Designing a nanobody against a DUF2795 protein

The target is a DUF2795 domain-containing protein from Intrasporangiaceae, possibly just one domain of it.

Target sequence: MTDEEVRRMTMVHPAPGTTGDRADGSLAADLADLRLVLADQSFPARQDDLIAACLGRGTPSRLCCRLAKLSREAVYDDLGQVLADVEAAALATG

Starting nanobody, numbered sequentially along the chain: EVQLVESGGGLVQPGGSLRLSCAASDYTVSIYLRGWYRQAPGKGREFVAAILWDGSTYYADSVKGRFTISRDNSKNTVYLQMNSLRAEDTAVYYCAADLPRDLDKRYWGQGTQVTVSS

All structures and binding outcomes here are computed predictions, untested by experiment.

The first mutant is P100→S, at a position in the binder's CDR3 with no steady target contact. It ranks better and becomes the parent sequence, the design on which further swaps are made. Serine makes no steady contact either, but the pose shifts: binder L103 gains packing on target C65, while binder Y58 loses a hydrogen bond to target R72. Removing the rigid proline may let the loop settle differently.

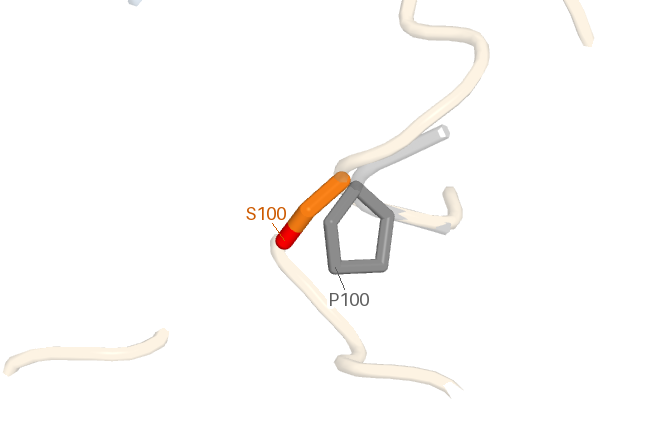
P100→S, with the old binder overlaid on the new pose; close-ups show old side chains in gray, new ones in orange and target residues in blue, though none is near enough here. In every panel, a dashed line is a polar contact in that particular model; the text counts only contacts that most of the models share.

Y32→W replaces a CDR1 tyrosine that rests against target S61 and C65. Computed binding goes down sharply, and the tyrosine stays. The mutant cannot be placed reliably on the target, perhaps because the larger indole does not fit where tyrosine does.

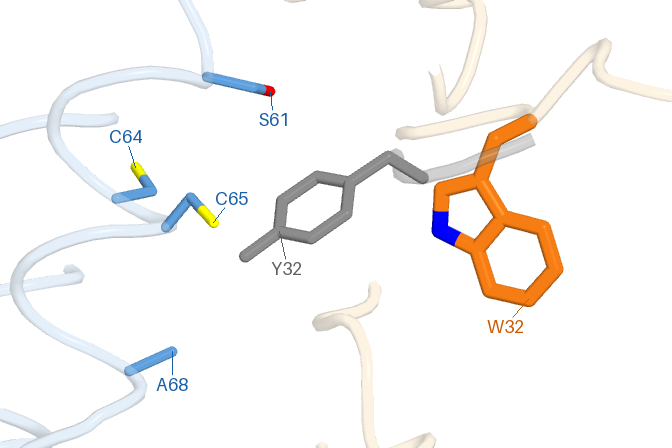
Y32→W overlaid on the parent's pose, with target S61, C64, C65 and A68.

S30→D + R34→M + R101→S + D102→Q changes CDR1 and CDR3 residues that lack lasting contact with the target. The modelled interaction gets stronger, and all four swaps are carried forward. The new residues also stay off the interface, so contacts do not explain the gain.

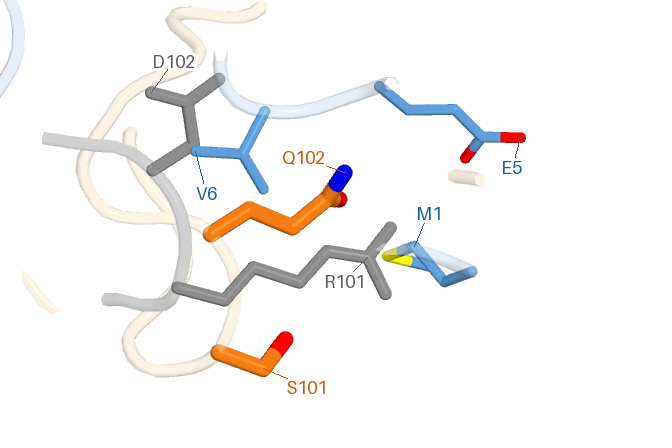
D102→Q and R101→S, with target M1, E5 and V6.

In L33→P + Y58→L + L103→F, the old L33 grazes target L55 and S61. Y58, in CDR2, hydrogen-bonds to target D48 and lies against D48, I51, A52 and L55. Binder L103 pairs its backbone with target S61 and R62 and packs against both and C65. The mutant ranks far worse and has no dependable pose. Proline may distort CDR1, or the lost ring at 58 may matter, but the effects cannot be separated.

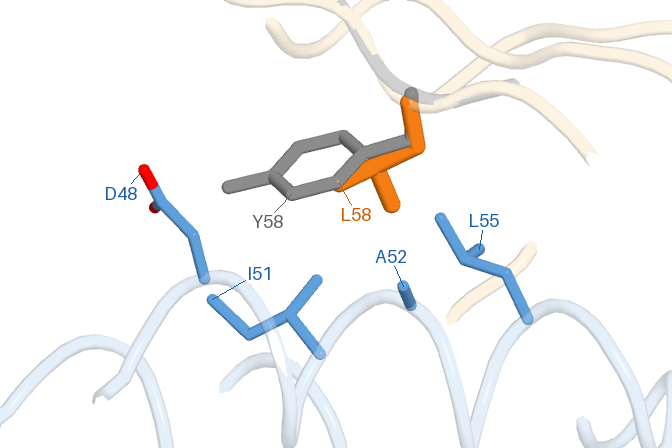
Y58→L overlaid on the parent's pose, with target D48, I51, A52 and L55.

Y32→S + S101→D alters the ring lying on target S61 and C65, along with a noncontacting CDR3 serine. This mutant is predicted to bind much more weakly. S32 hydrogen-bonds to target S61 but gives up the packing. Binder Y37 and R106 also lose contacts with target G58, and binder Y58 its hydrogen bond to target D48. A small polar group probably cannot replace the ring's broad surface.

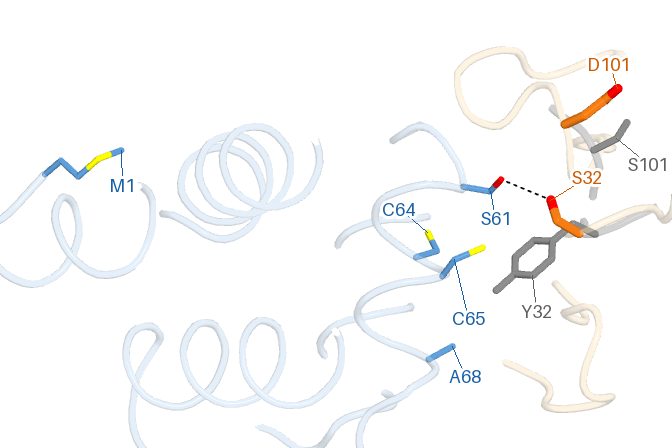
Y32→S and S101→D, with target M1, S61, C64, C65 and A68.

Next comes Y32→R + D98→T + K105→G + R106→Y. Y32 covers target S61 and C65, while in CDR3, D98 hydrogen-bonds to the side chain and backbone of target S61, K105 brushes target P60, and R106 bonds to the backbone of target G58 and T59. By the score, the mutant is far inferior. Its placement is uncertain, plausibly because several partners of one short target segment change together.

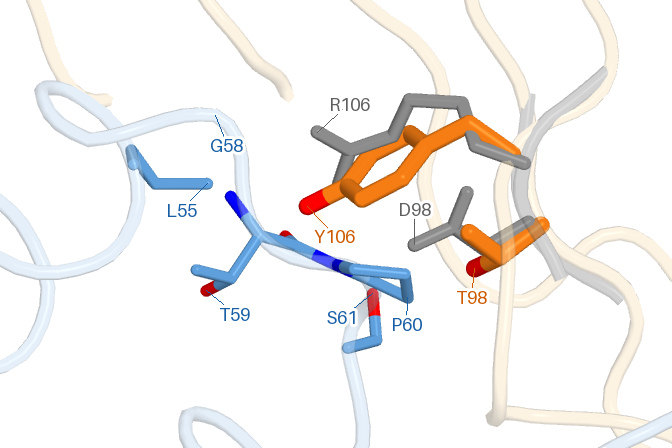
R106→Y and D98→T overlaid on the parent's pose, with target L55 and G58 through S61.

In L52→I + W53→D + Q102→D, only L52 starts out touching the target, lightly, at I51 and L55. Computed binding goes up, making this the parent sequence. I52 just reaches target A68, and neither aspartate makes a steady contact. In the framework, F47 gains packing on target A52 and K64 a salt bridge with target D49. These may outweigh the lost packing of binder Y37 on target G58 and binder A50 on target L55, and the lost hydrogen bond from binder Y58 to target D48.

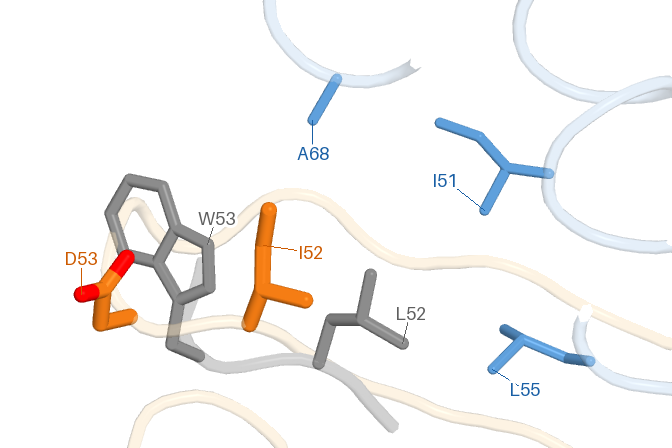
L52→I and W53→D, with target I51, L55 and A68.

Y32→F + I52→N + D98→E changes, respectively, the ring on target S61 and C65, a light contact with A68, and a hydrogen-bond partner of S61. The modelled interaction gets much weaker, and no trustworthy pose emerges. Two of the swaps look conservative, but a missing hydroxyl or a longer acid could upset a close fit around target S61.

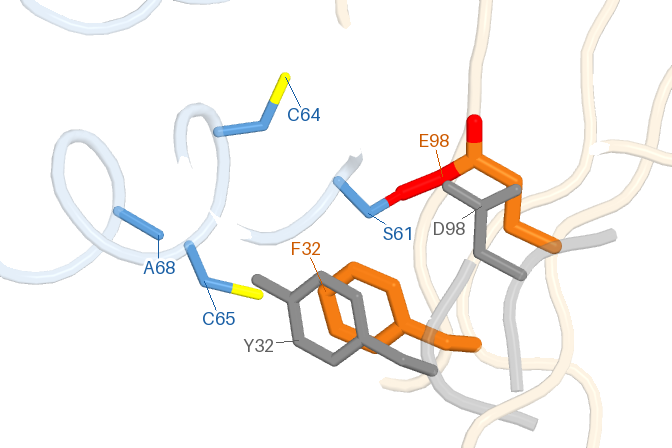
Y32→F and D98→E, with target S61, C64, C65 and A68.

Y32→I + D98→K + R106→F replaces two residues that meet target S61 and the arginine bonded to the backbone of target T59. It ranks far worse, with no clear binding arrangement. Reversing the charge at 98, removing the donor at 106 and losing the ring at 32 could each contribute.

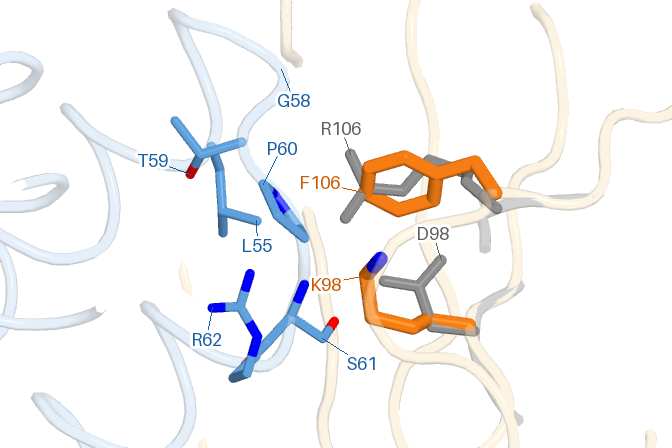
R106→F and D98→K overlaid on the parent's pose, with target L55 and G58 through R62.

L33→Q + I52→V + Y58→N + L103→D spans all three CDRs. L33 leans on target L55, I52 skims target A68, Y58 covers target D48, I51 and L55, and L103 lies along target S61, R62 and C65. Predicted binding is far weaker, and the pose is unresolved. Three packing residues become polar, which probably suits the target's nonpolar side chains poorly.

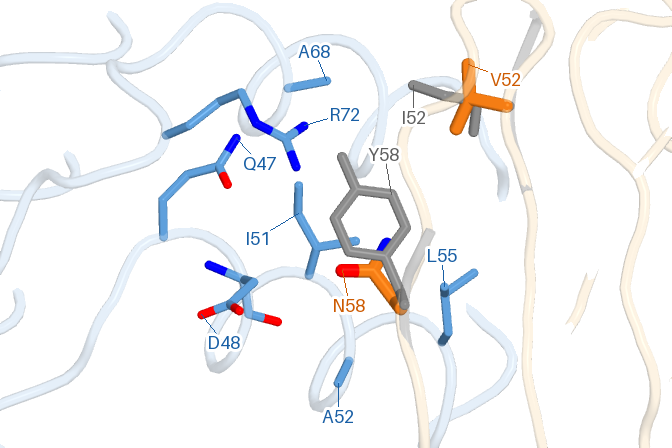
Y58→N and I52→V overlaid on the parent's pose, with target residues including D48, I51, L55 and A68.

S56→Y + Y58→L + D98→S + R106→N changes the ring on target D48, I51 and L55, plus the hydrogen-bond partners of target R72, S61 and T59. Computed binding drops steeply. Y56 now packs against target R72, L58 keeps target D48 and I51 but misses L55, and S98 still bonds to target S61. N106 only skims the target loop, and binder F47 leaves target G56. The shorter side chains seem to lose more than a new salt bridge from binder D54 to target R72 repays.

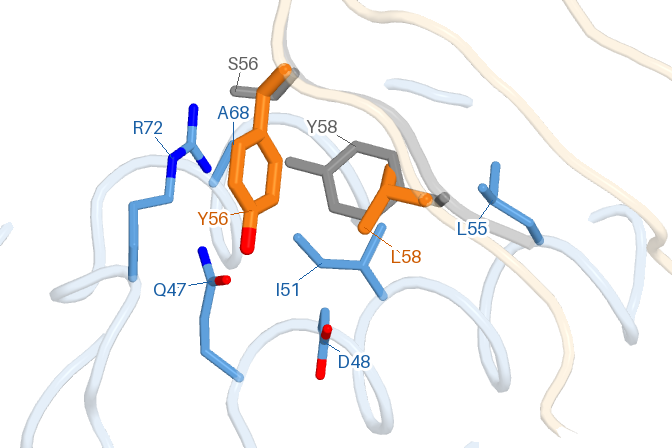
Y58→L and S56→Y, with target Q47, D48, I51, L55, A68 and R72.

In L33→G + S56→D + Y59→S + L103→I, the old residues respectively pack against target L55, bond to R72, brush A52, and lie along S61, R62 and C65. The result is much inferior by the score and cannot be positioned with confidence. Glycine removes a packing side chain, and β-branched isoleucine might disturb the backbone pairing, though neither is tested alone.

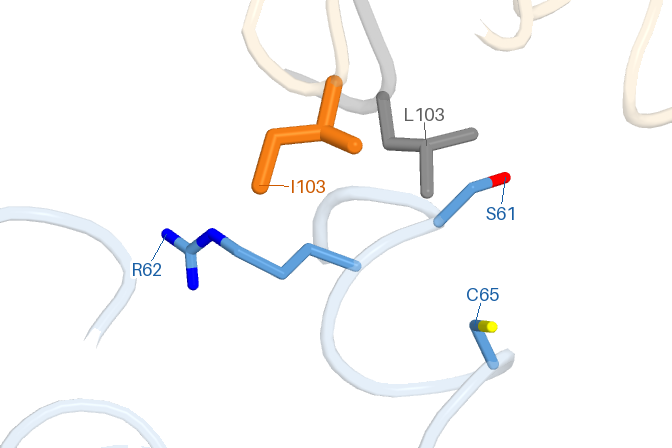
L103→I overlaid on the parent's pose, with target S61, R62 and C65.

Y32→S + I52→M replaces the ring on target S61 and C65 and the residue grazing target A68. The pair ranks far worse. M52 packs against target C64 and A68, but S32 hardly reaches target S61. Both mutants with serine at 32 fare badly, which points to the missing ring as the likely cause.

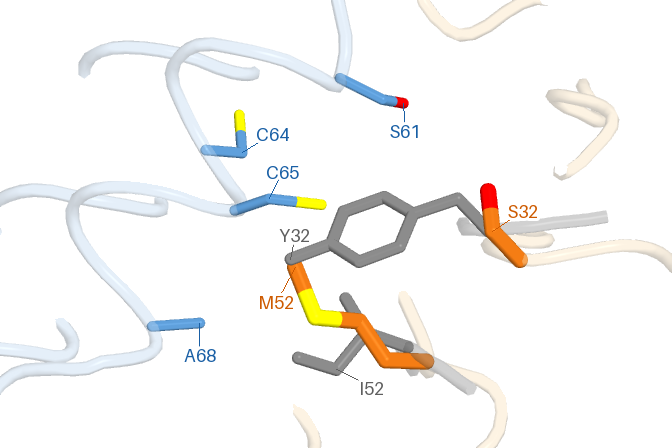
Y32→S and I52→M, with target S61, C64, C65 and A68.

Y32→E + L33→H alters CDR1 neighbors that together cover target S61, C65 and L55. The modelled interaction weakens greatly, leaving no reliable pose. Charged or polar groups may be poor substitutes on this largely nonpolar patch.

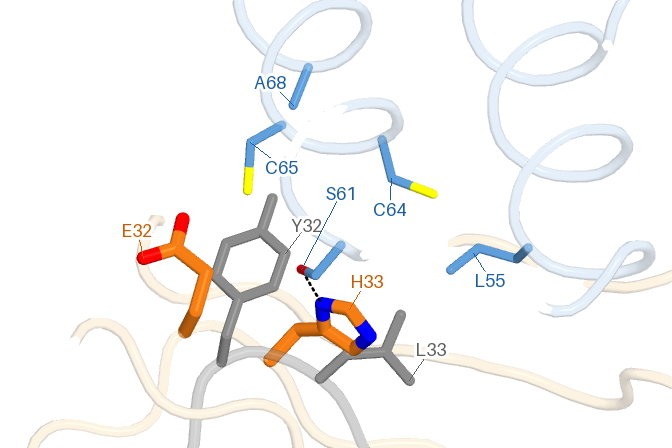
Y32→E and L33→H, with target L55, S61, C64, C65 and A68.

T57→S + L103→K changes a noncontacting CDR2 threonine and the leucine that pairs backbones with target S61 and R62 and also touches C65. The mutant is predicted to bind more tightly and becomes the parent sequence. The backbone of S57 gains a hydrogen bond to target R72, a possible source of the improvement. K103 keeps all of leucine's contacts, presumably because the hydrogen bonds use its backbone and its hydrocarbon stem can still pack.

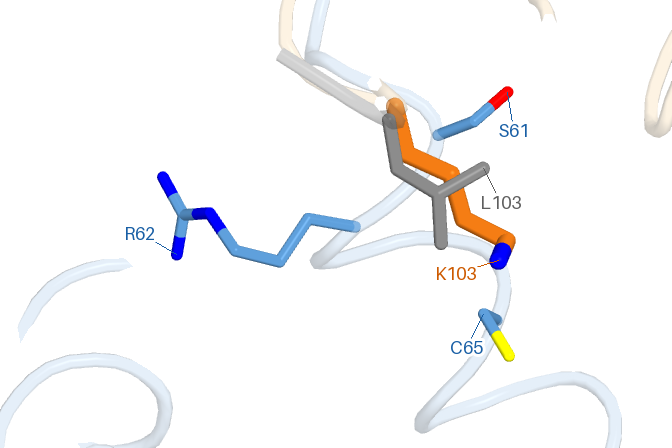
L103→K, with target S61, R62 and C65.

Y58→F takes the hydroxyl off the ring resting on target D48 and I51. It ranks worse, so tyrosine is kept. F58 retains both contacts and adds target L55, while binder D104 stops packing on target R62 and binder D61 moves away from the like-charged target D49. These changes do not clearly explain the loss, though the hydroxyl may suit the polar surroundings of target D48.

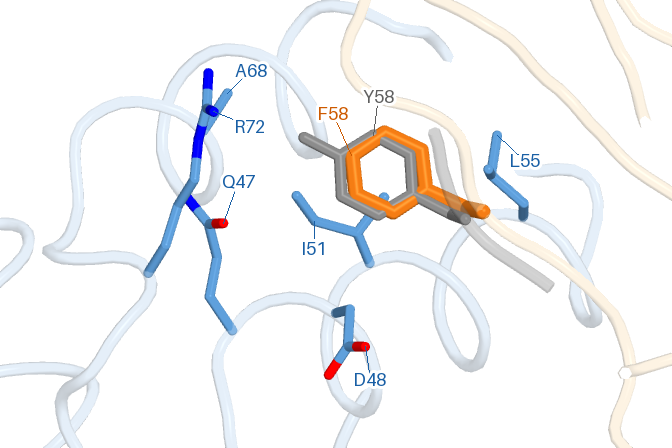
Y58→F, with target Q47, D48, I51, L55, A68 and R72.

The best design carries S30→D + R34→M + L52→I + W53→D + T57→S + P100→S + R101→S + L103→K, with position 102 back at its original aspartate. It ranks far better than the start, and its interface is predicted with confidence.

Final sequence: EVQLVESGGGLVQPGGSLRLSCAASDYTVDIYLMGWYRQAPGKGREFVAAIIDDGSSYYADSVKGRFTISRDNSKNTVYLQMNSLRAEDTAVYYCAADLSSDKDKRYWGQGTQVTVSS

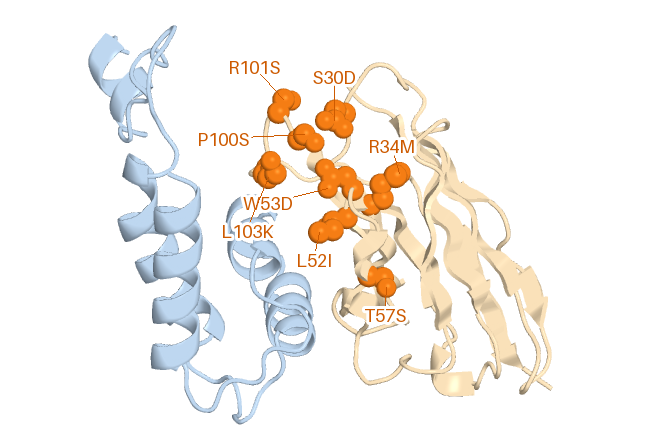
The final complex, with the target pale blue, the binder pale orange and side chains that differ from the start as orange spheres.

The predictions favor a binder that surrounds target S61 and covers the helix bearing L55. Around target S61, that means tyrosine at binder position 32, a hydrogen-bonding aspartate at 98, and leucine or lysine at 103 for packing and backbone pairing. Binder D104 adds a salt bridge to target R62, and binder R106 bonds to the backbone of target T59. Against the helix, the favored binder residues are nonpolar or aromatic: L33, Y37, F47 and Y58, where tyrosine does better than phenylalanine. At the edges, binder K64 pairs with target D49, and the backbone of binder S57 with target R72.

The predictions argue against replacing Y32, L33, Y58, D98 or R106, although only 32 and 58 are tested by single swaps. The gains come mostly with changes to residues that have little or no direct contact, so the favored approach is to keep the central contacts and vary the positions around them.